A binder at this site on a DUF1398 domain-containing protein from Streptococcus faces a mixed chemical surface, where acidic side chains and exposed loop backbone lie beside aromatic rings. Covering the rings releases water, but covering the polar groups takes away hydrogen bonds that the binder must replace. The binder here is a nanobody, and both chains are numbered sequentially, without an antibody numbering scheme.

Target sequence: MFTLENINRGHEQFTGPDFPKLIAYFKELGMVENRVNIQSGLVTYRSTTGQLLEKTGYQVTGLVADKVNRDQFLASLRHHQAGQTDFPTFCQETAEAGIYQWVIDLEAMTCSYVDKTGEPVFVEIIPSVDK

Starting nanobody: QLQLVESGGGLVQAGGSMRLSCAASRNIIGYSMGWHRQAPGKQRELVAKIAKTRIEYADSVKGRFTISRDNTKNTVYLQMNSLKVEDTAVYYCAAVARWSPLEYWGQGTQVTVSS

In silico complex, binder last:
């Protein structure tokens, strides 16, 4: 069922190297989109039926940088994917690199990292997992 | 919900050693684990943090404290050597997720270093 309780269970179970499994789990809950606003800390989840769930996430210190530094962002992303930073650290590093929001599209199976103007800085494909 | 329970605190003389343990109720592989401390009248501060392999220490404890994790036992340790009176504080274990704002804290264990 598409609830914050079940979404949080996914986050608890599938942290770290299990990101594709987390996304598969969210898709089974009927999720089509997850957004993380770096500047505000707002986390939103949207379902196939249009239901919207929100929670407060991590709010970075300061403002998202106006200038995008793509190389700095990609280095931070790879370090994070290797398990070497936690969510607050990653949020702070993405803000310093000029990333305003990331968007997971569960229909396209992509994660898009966008700047303050809404322009994609980097888009990656989320691997599908078999059961 | 992930629960963290600290143990190993107590009274120790300056120059002594103490080992803190933090037992987790579930698998900690996907979490960044850490120790924080709060002395009376001060803000809570990071002491040591360990991700998958990357370790960070506060400058005030470098060379004296060692953080480690045993994922098979769901346990994190803080070995504290060459203790000083200023290390006196309540020490808290923390677990921080990688892909969500989830974080969990223990209730803390008192460490008192006497001269």
């Amino acid at each position: 069922m598409f609830t914050l309780e079940n979404i949080n269970r996914g986050h608890e179970q599938f942290t770290g190297p299990d990101f594709p499994k987390l996304i598969a789990y969210f898709k089974e809950l009927g999720m089509v989109e997850n957004r993380v606003n770096i500047q505000s800390g707002l986390v939103t989840y949207r379902s196939t039926t249009g239901q919207l769930l929100e929670k407060t996430g991590y709010q970075v210190t300061g403002l998202v940088a106006d200038k995008v530094n793509r190389d700095q962002f990609l280095a931070s992303l790879r370090h994070h994917q290797a398990g070497q930073t936690d969510f607050p650290t990653f949020c702070q590093e993405t803000a310093e690199a000029g990333i305003y929001q990331w968007v997971i599209d569960l229909e396209a199976m992509t994660c898009s990292y966008v700047d303050k103007t809404g322009e994609p800085v980097f888009v990656e494909i989320i691997p599908s997992v078999d059961k | 919900q992930l629960q963290l329970v600290e143990s190993g605190g107590g009274l120790v003389q300056a120059g002594g050693s103490m080992r803190l343990s933090c037992a987790a109720s579930r698998n900690i592989i996907g979490y960044s684990m850490g120790w924080h401390r709060q002395a009376p009248g001060k803000q809570r501060e990071l002491v040591a943090k360990i991700a998958k392999t990357r370790i960070e220490y506060a400058d005030s404890v470098k060379g004296r404290f060692t953080i480690s994790r045993d994922n098979t036992k769901n346990t994190v340790y803080l070995q504290m050597n060459s203790l000083k009176v200023e290390d006196t504080a309540v020490y808290y274990c923390a677990a921080v997720a990688r892909w969500s704002p989830l974080e969990y804290w223990g209730q803390g264990t008192q460490v008192t270093v006497s001269s």

All structures and binding outcomes described here are computational predictions, and none has been measured. Each variant is made from and compared with the baseline, the best design up to that point.

The first variant carries K52R in the binder's CDR2, where the lysine rests against target G83 and shares a main-chain hydrogen bond with it. The calculation is indifferent to the edit, so K52 stays. Arginine keeps both contacts, adds a hydrogen bond to the backbone of target A82 and touches Q84. The main-chain bond, which either residue can supply, may be what matters here.

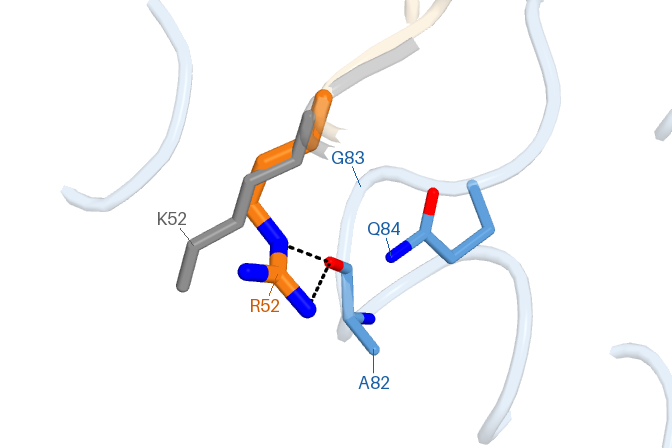
K52R is shown with the old side chain in gray, the new one in orange, and target A82, G83 and Q84 in blue. Each close-up shows one of several predicted models, with close polar atoms joined by dashes; the discussion ignores those that don't recur across predictions.

K49Q replaces a CDR2 lysine that forms a salt bridge with target D86. This variant is disfavored and set aside. The glutamine cannot be placed with confidence, so its contacts are uncertain, but the likely cost is the loss of a positive charge beside the carboxylate.

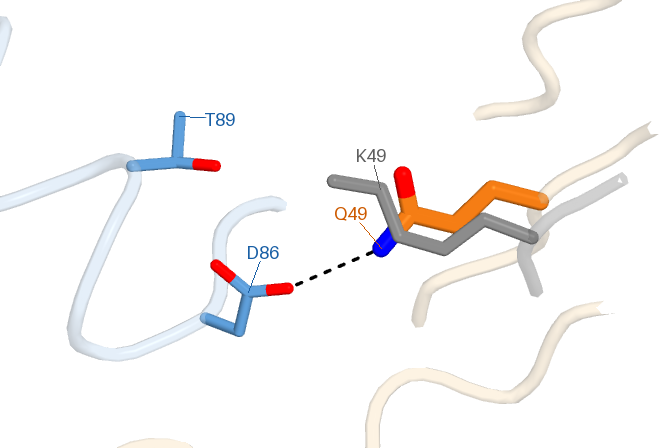
K49Q is shown with target D86 and T89.

In CDR3, A97G removes the methyl group from a residue whose main chain hydrogen-bonds to that of target F87. The calculation favors the edit, and it enters the baseline. Glycine keeps the same bond while other contacts shift: the backbone of binder L2 bonds to target E12, binder Y104 loses its hydrogen bond to E12, and binder L102 moves from target H11 to N8. Glycine's small size and conformational freedom may let the loop settle more comfortably.

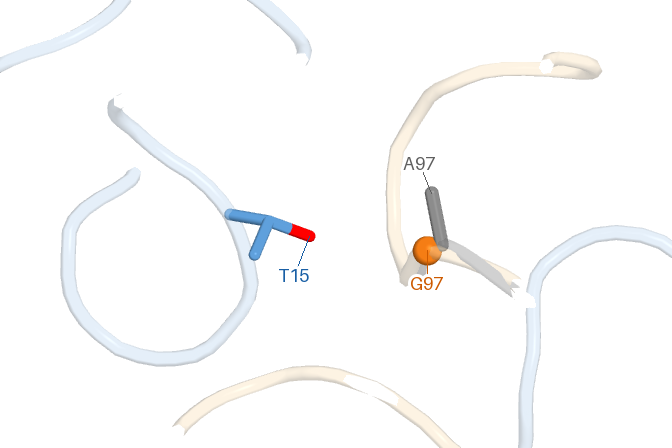
A97G is shown with target T15.

Binder Y104 now simply lies against target E12, and Y104F removes its hydroxyl. The result is essentially unchanged, and tyrosine is retained. Phenylalanine makes the same contact, while binder K49 gains a hydrogen bond to target T89. The hydroxyl appears dispensable in this baseline.

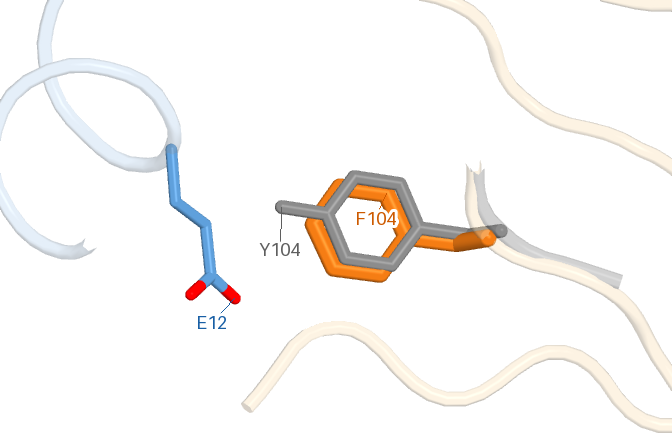
Y104F is shown beside target E12.

R98L puts a hydrophobic side chain in place of a CDR3 arginine that contacts target G16, H80 and G83 and bonds through its backbone to T15 and H80. The calculation has no clear preference, leaving the baseline as it is. Leucine keeps the bond to H80 and the contacts with H80 and G83, but gives up T15 and G16. That this is tolerated suggests that the position does not need a positive charge.

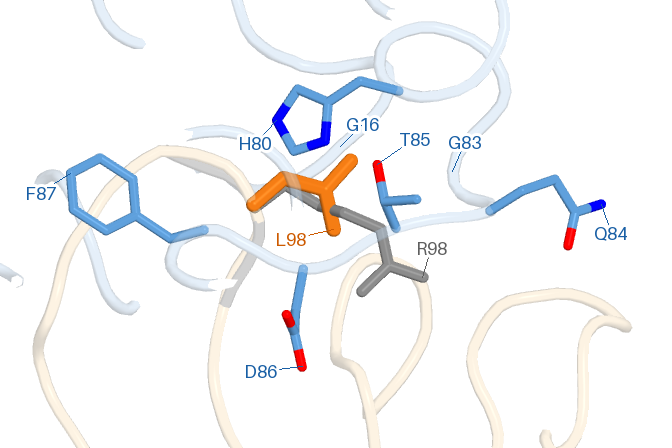
R98L is shown with target G16, H80 and G83 through F87.

In CDR1, Y31S shortens a tyrosine that lies against target T15 and donates a hydrogen bond to the backbone of E12. The edit is disfavored and is not kept. Serine only grazes target H11 and E12, and binder L2 loses its bond to E12. New contacts elsewhere, from binder K49, L102 and Y104 to target T89, H11 and E12 respectively, do not compensate. The ring probably both covers T15 and carries the hydroxyl farther than serine can reach.

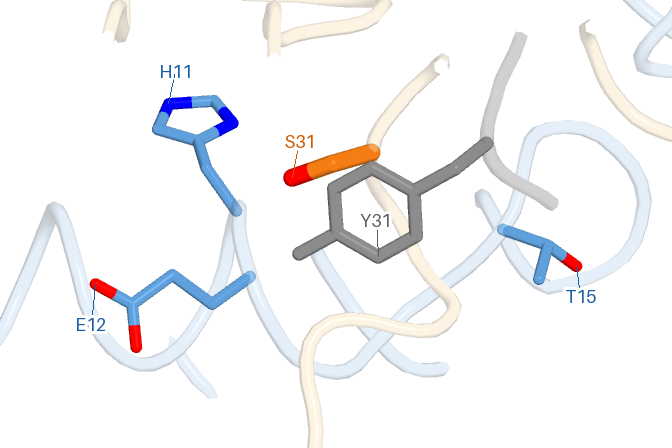
Y31S is shown with target H11, E12 and T15.

Binder T53, in CDR2, hydrogen-bonds to target Q84 through both its backbone and its side chain, and T53K substitutes a long, charged residue. The calculation disfavors it, so threonine remains. Lysine makes neither bond and scarcely meets Q84, which suggests that a flexible amine cannot stand in for a hydroxyl held close to the main chain.

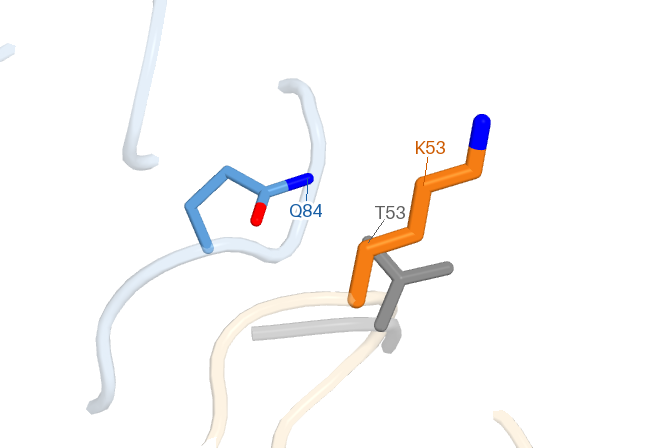
T53K is shown beside target Q84.

R98Q offers a neutral amide in place of the arginine that touches target G16, H80 and G83 and makes main-chain bonds to T15 and H80. This variant is favored and becomes the baseline, with A97G retained. Glutamine preserves both bonds and the contacts with G16 and H80, and its side chain bonds to the backbone of H80. Nearby, binder W99 gains contact with target T15, and binder P101 loses contact with target K55. Since leucine also removes the charge and brings no gain, the amide's hydrogen bond is the more plausible source of the benefit.

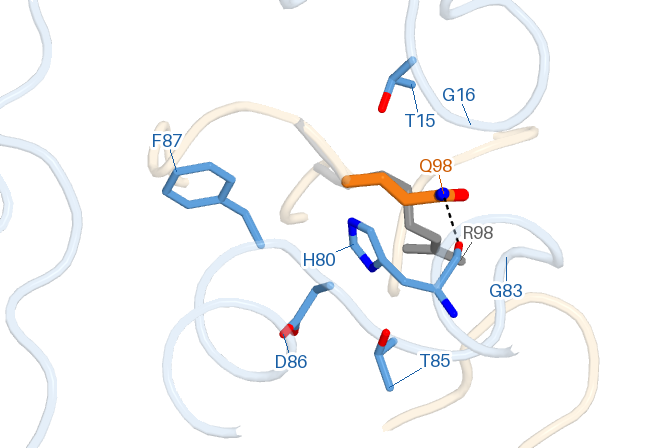
R98Q is shown with target T15, G16, H80, G83 and T85 through F87.

S100T adds a methyl group to a CDR3 serine that sits against target H11. The calculation disfavors the addition, and it is dropped. Threonine still touches H11, so the contacts do not explain the result. Branching next to the backbone may suit this part of the loop poorly.

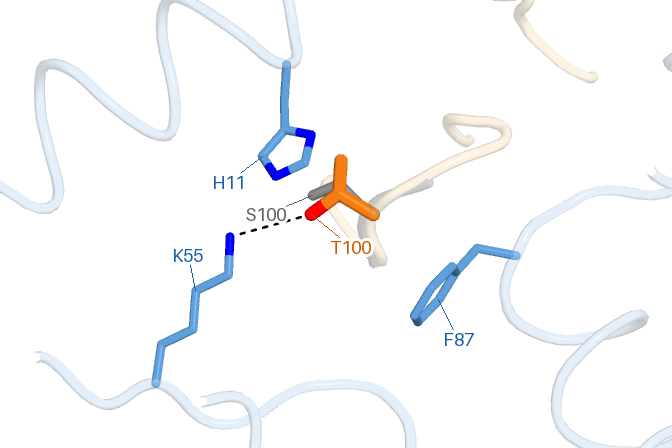
S100T is shown with target H11, K55 and F87.

Y104N exchanges the binder ring that rests on target E12 for a small amide. It is neither favored nor disfavored, and the baseline stands. Asparagine hardly reaches E12, and binder L2 also stops packing against that residue. Together with the phenylalanine variant, this implies that position 104 contributes little to predicted binding.

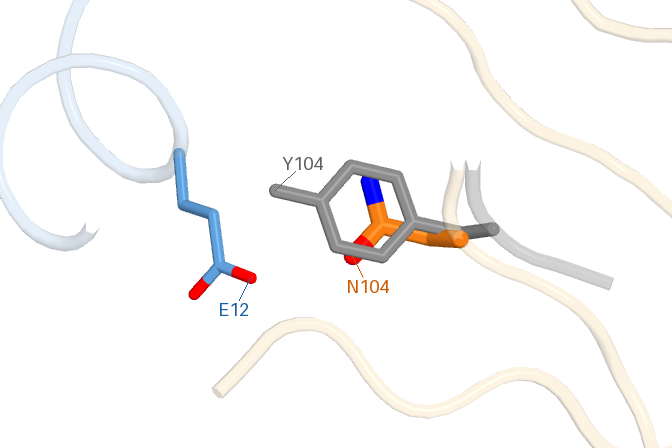
Y104N is shown beside target E12.

Binder S32, in CDR1, lies against target D86, and S32Y introduces an aromatic ring there. The calculation strongly disfavors this variant, which is discarded. Tyrosine bonds to the backbone of target G83 and T85 and contacts both along with D86, but binder R54 loses its packing against target Q84, as does binder W99 against T15. The ring may wedge into a space too small for it, making its own contacts at the expense of the surrounding fit.

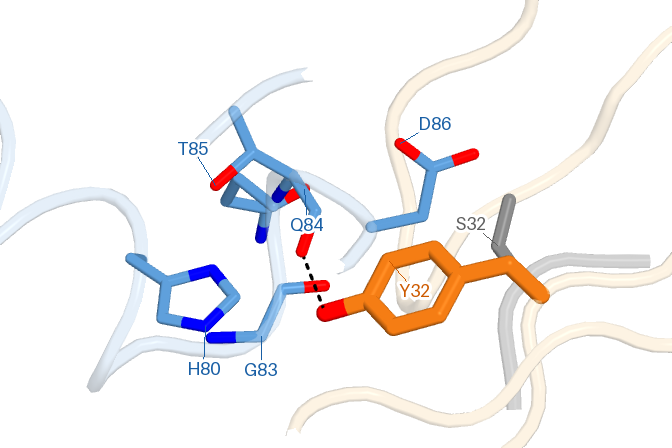
S32Y is shown with target H80 and G83 through D86.

T53S takes the methyl group from the threonine whose backbone and hydroxyl both bond to target Q84. The variant comes out about level with the baseline, which keeps T53. Serine reproduces both bonds, so the hydroxyl seems to be the useful part of the side chain.

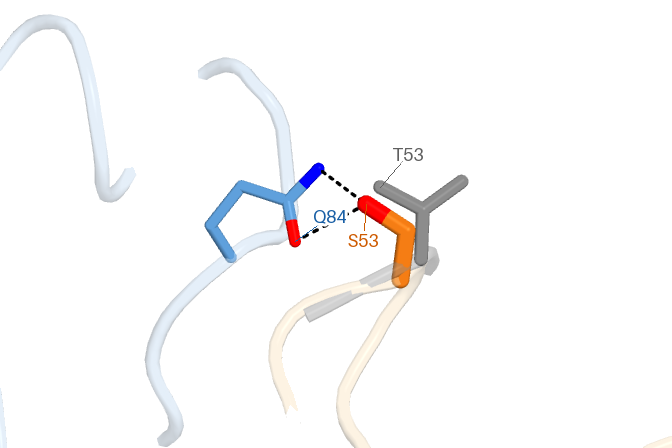
T53S is shown beside target Q84.

With S32R, the small serine against target D86 becomes a long cation. This edit is disfavored, and serine stays. Arginine touches D86 and forms a salt bridge with it, but binder K49 loses its own bridge to that carboxylate. The edit apparently trades one ion pair for another while adding bulk where tyrosine is also poorly tolerated.

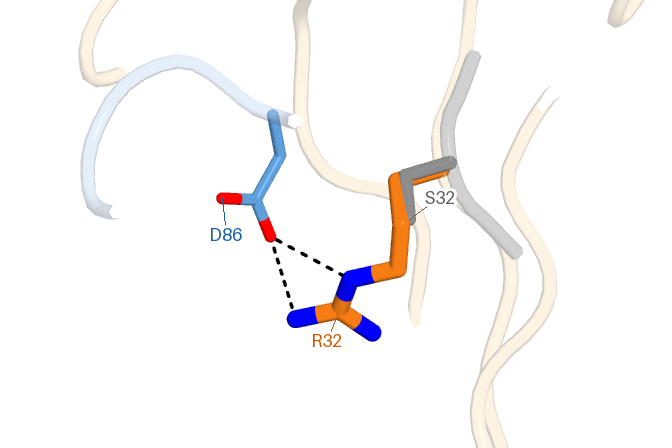
S32R is shown beside target D86.

V96N makes a polar residue of the CDR3 valine that contacts target D86 and P88. The calculation favors it, and it joins A97G and R98Q in the baseline. Asparagine touches the same residues, and the differences appear elsewhere. Binder W99 leaves target T15 and gains contact with target F90 and W102, while a backbone bond from binder I29 to T15 replaces those from binder G30 and Q98. An amide may be a better neighbor for D86, and the reseating of W99 among aromatic rings may also help, although the local contacts establish neither explanation.

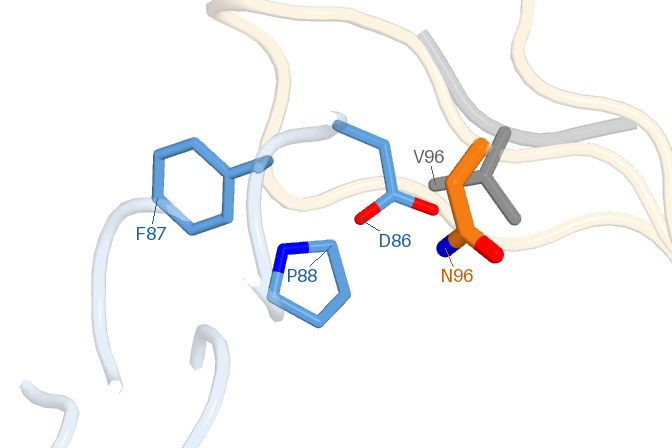
V96N is shown with target D86, F87 and P88.

In CDR1, R26K alters an arginine that both lies against target E12 and forms a salt bridge with it. The calculation registers little difference, and R26 is kept. Lysine holds the salt bridge without the packing, suggesting that either cation serves.

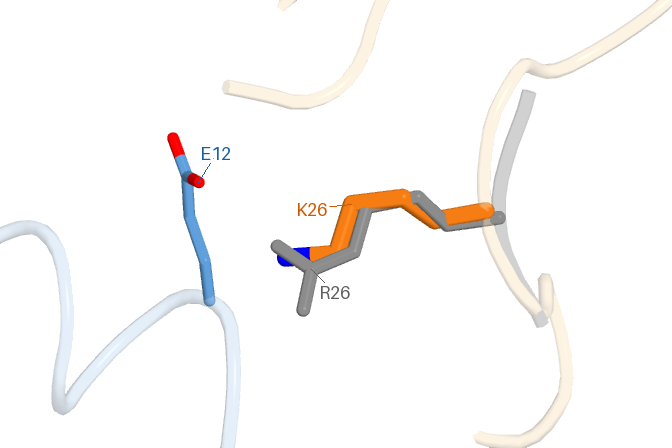
R26K is shown beside target E12.

T53Q places a longer, neutral polar side chain at the threonine that hydrogen-bonds to target Q84. The variant is disfavored and not adopted. Glutamine loses both bonds and only brushes Q84. Binder A51 also loses contact with Q84, and binder I29 and Y31 lose their bonds to target T15 and E12. With lysine and glutamine both disfavored and serine tolerated, side-chain length and hydroxyl placement seem a better explanation than charge.

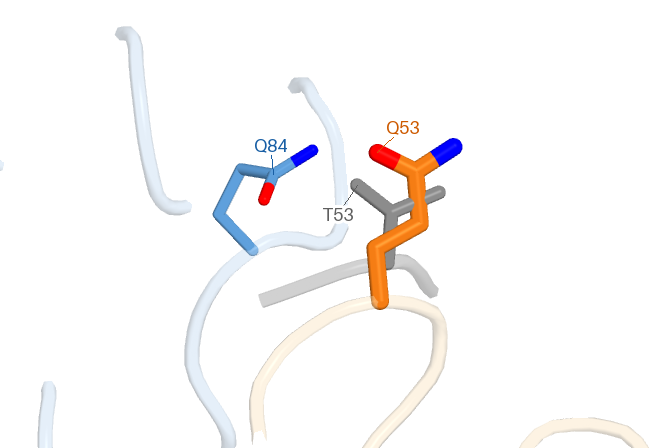
T53Q is shown beside target Q84.

The best design overall combines V96N, A97G and R98Q, which are adjacent in CDR3. The calculation strongly favors it over the starting nanobody, although confidence in its predicted interface is moderate.

Final nanobody: QLQLVESGGGLVQAGGSMRLSCAASRNIIGYSMGWHRQAPGKQRELVAKIAKTRIEYADSVKGRFTISRDNTKNTVYLQMNSLKVEDTAVYYCAANGQWSPLEYWGQGTQVTVSS

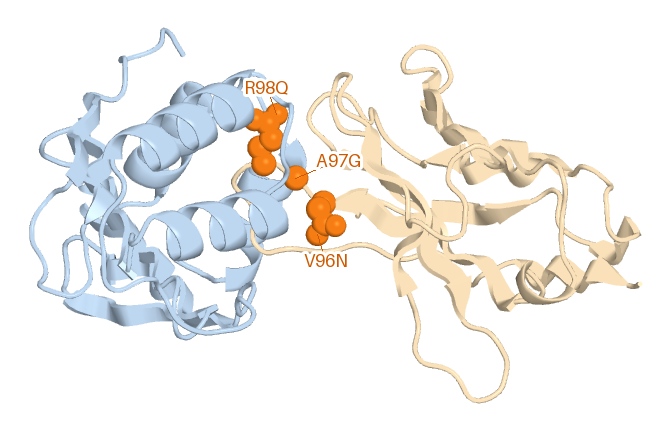
The whole final complex is shown with the target in pale blue, the binder in pale orange, and the side chains that differ from the start as orange spheres.

The predictions favor a binder that meets the target's stretch from H80 to P88 with well-placed polar groups and main-chain hydrogen bonds. In CDR3, this means asparagine at 96 beside target D86, glycine at 97 against the backbone of F87, and glutamine at 98 bonding to the backbone of H80. Binder W99 and P101 cover the neighboring aromatic surface in the model, though no variant tests them. Outside CDR3, the preferred residues are lysine at 49 to pair with target D86, a small serine at 32 next to that pair, threonine or serine at 53 for Q84, and tyrosine at 31 to span T15 and the backbone of E12.

Binder positions 26 and 52 accept either lysine or arginine, and 104 tolerates the loss of its ring. The predictions argue against bulk at 32, long side chains at 53, threonine at 100, shortening Y31 and neutralizing K49. Added contacts alone are a poor guide on this surface, since a larger side chain can gain partners while displacing interactions that are already in place.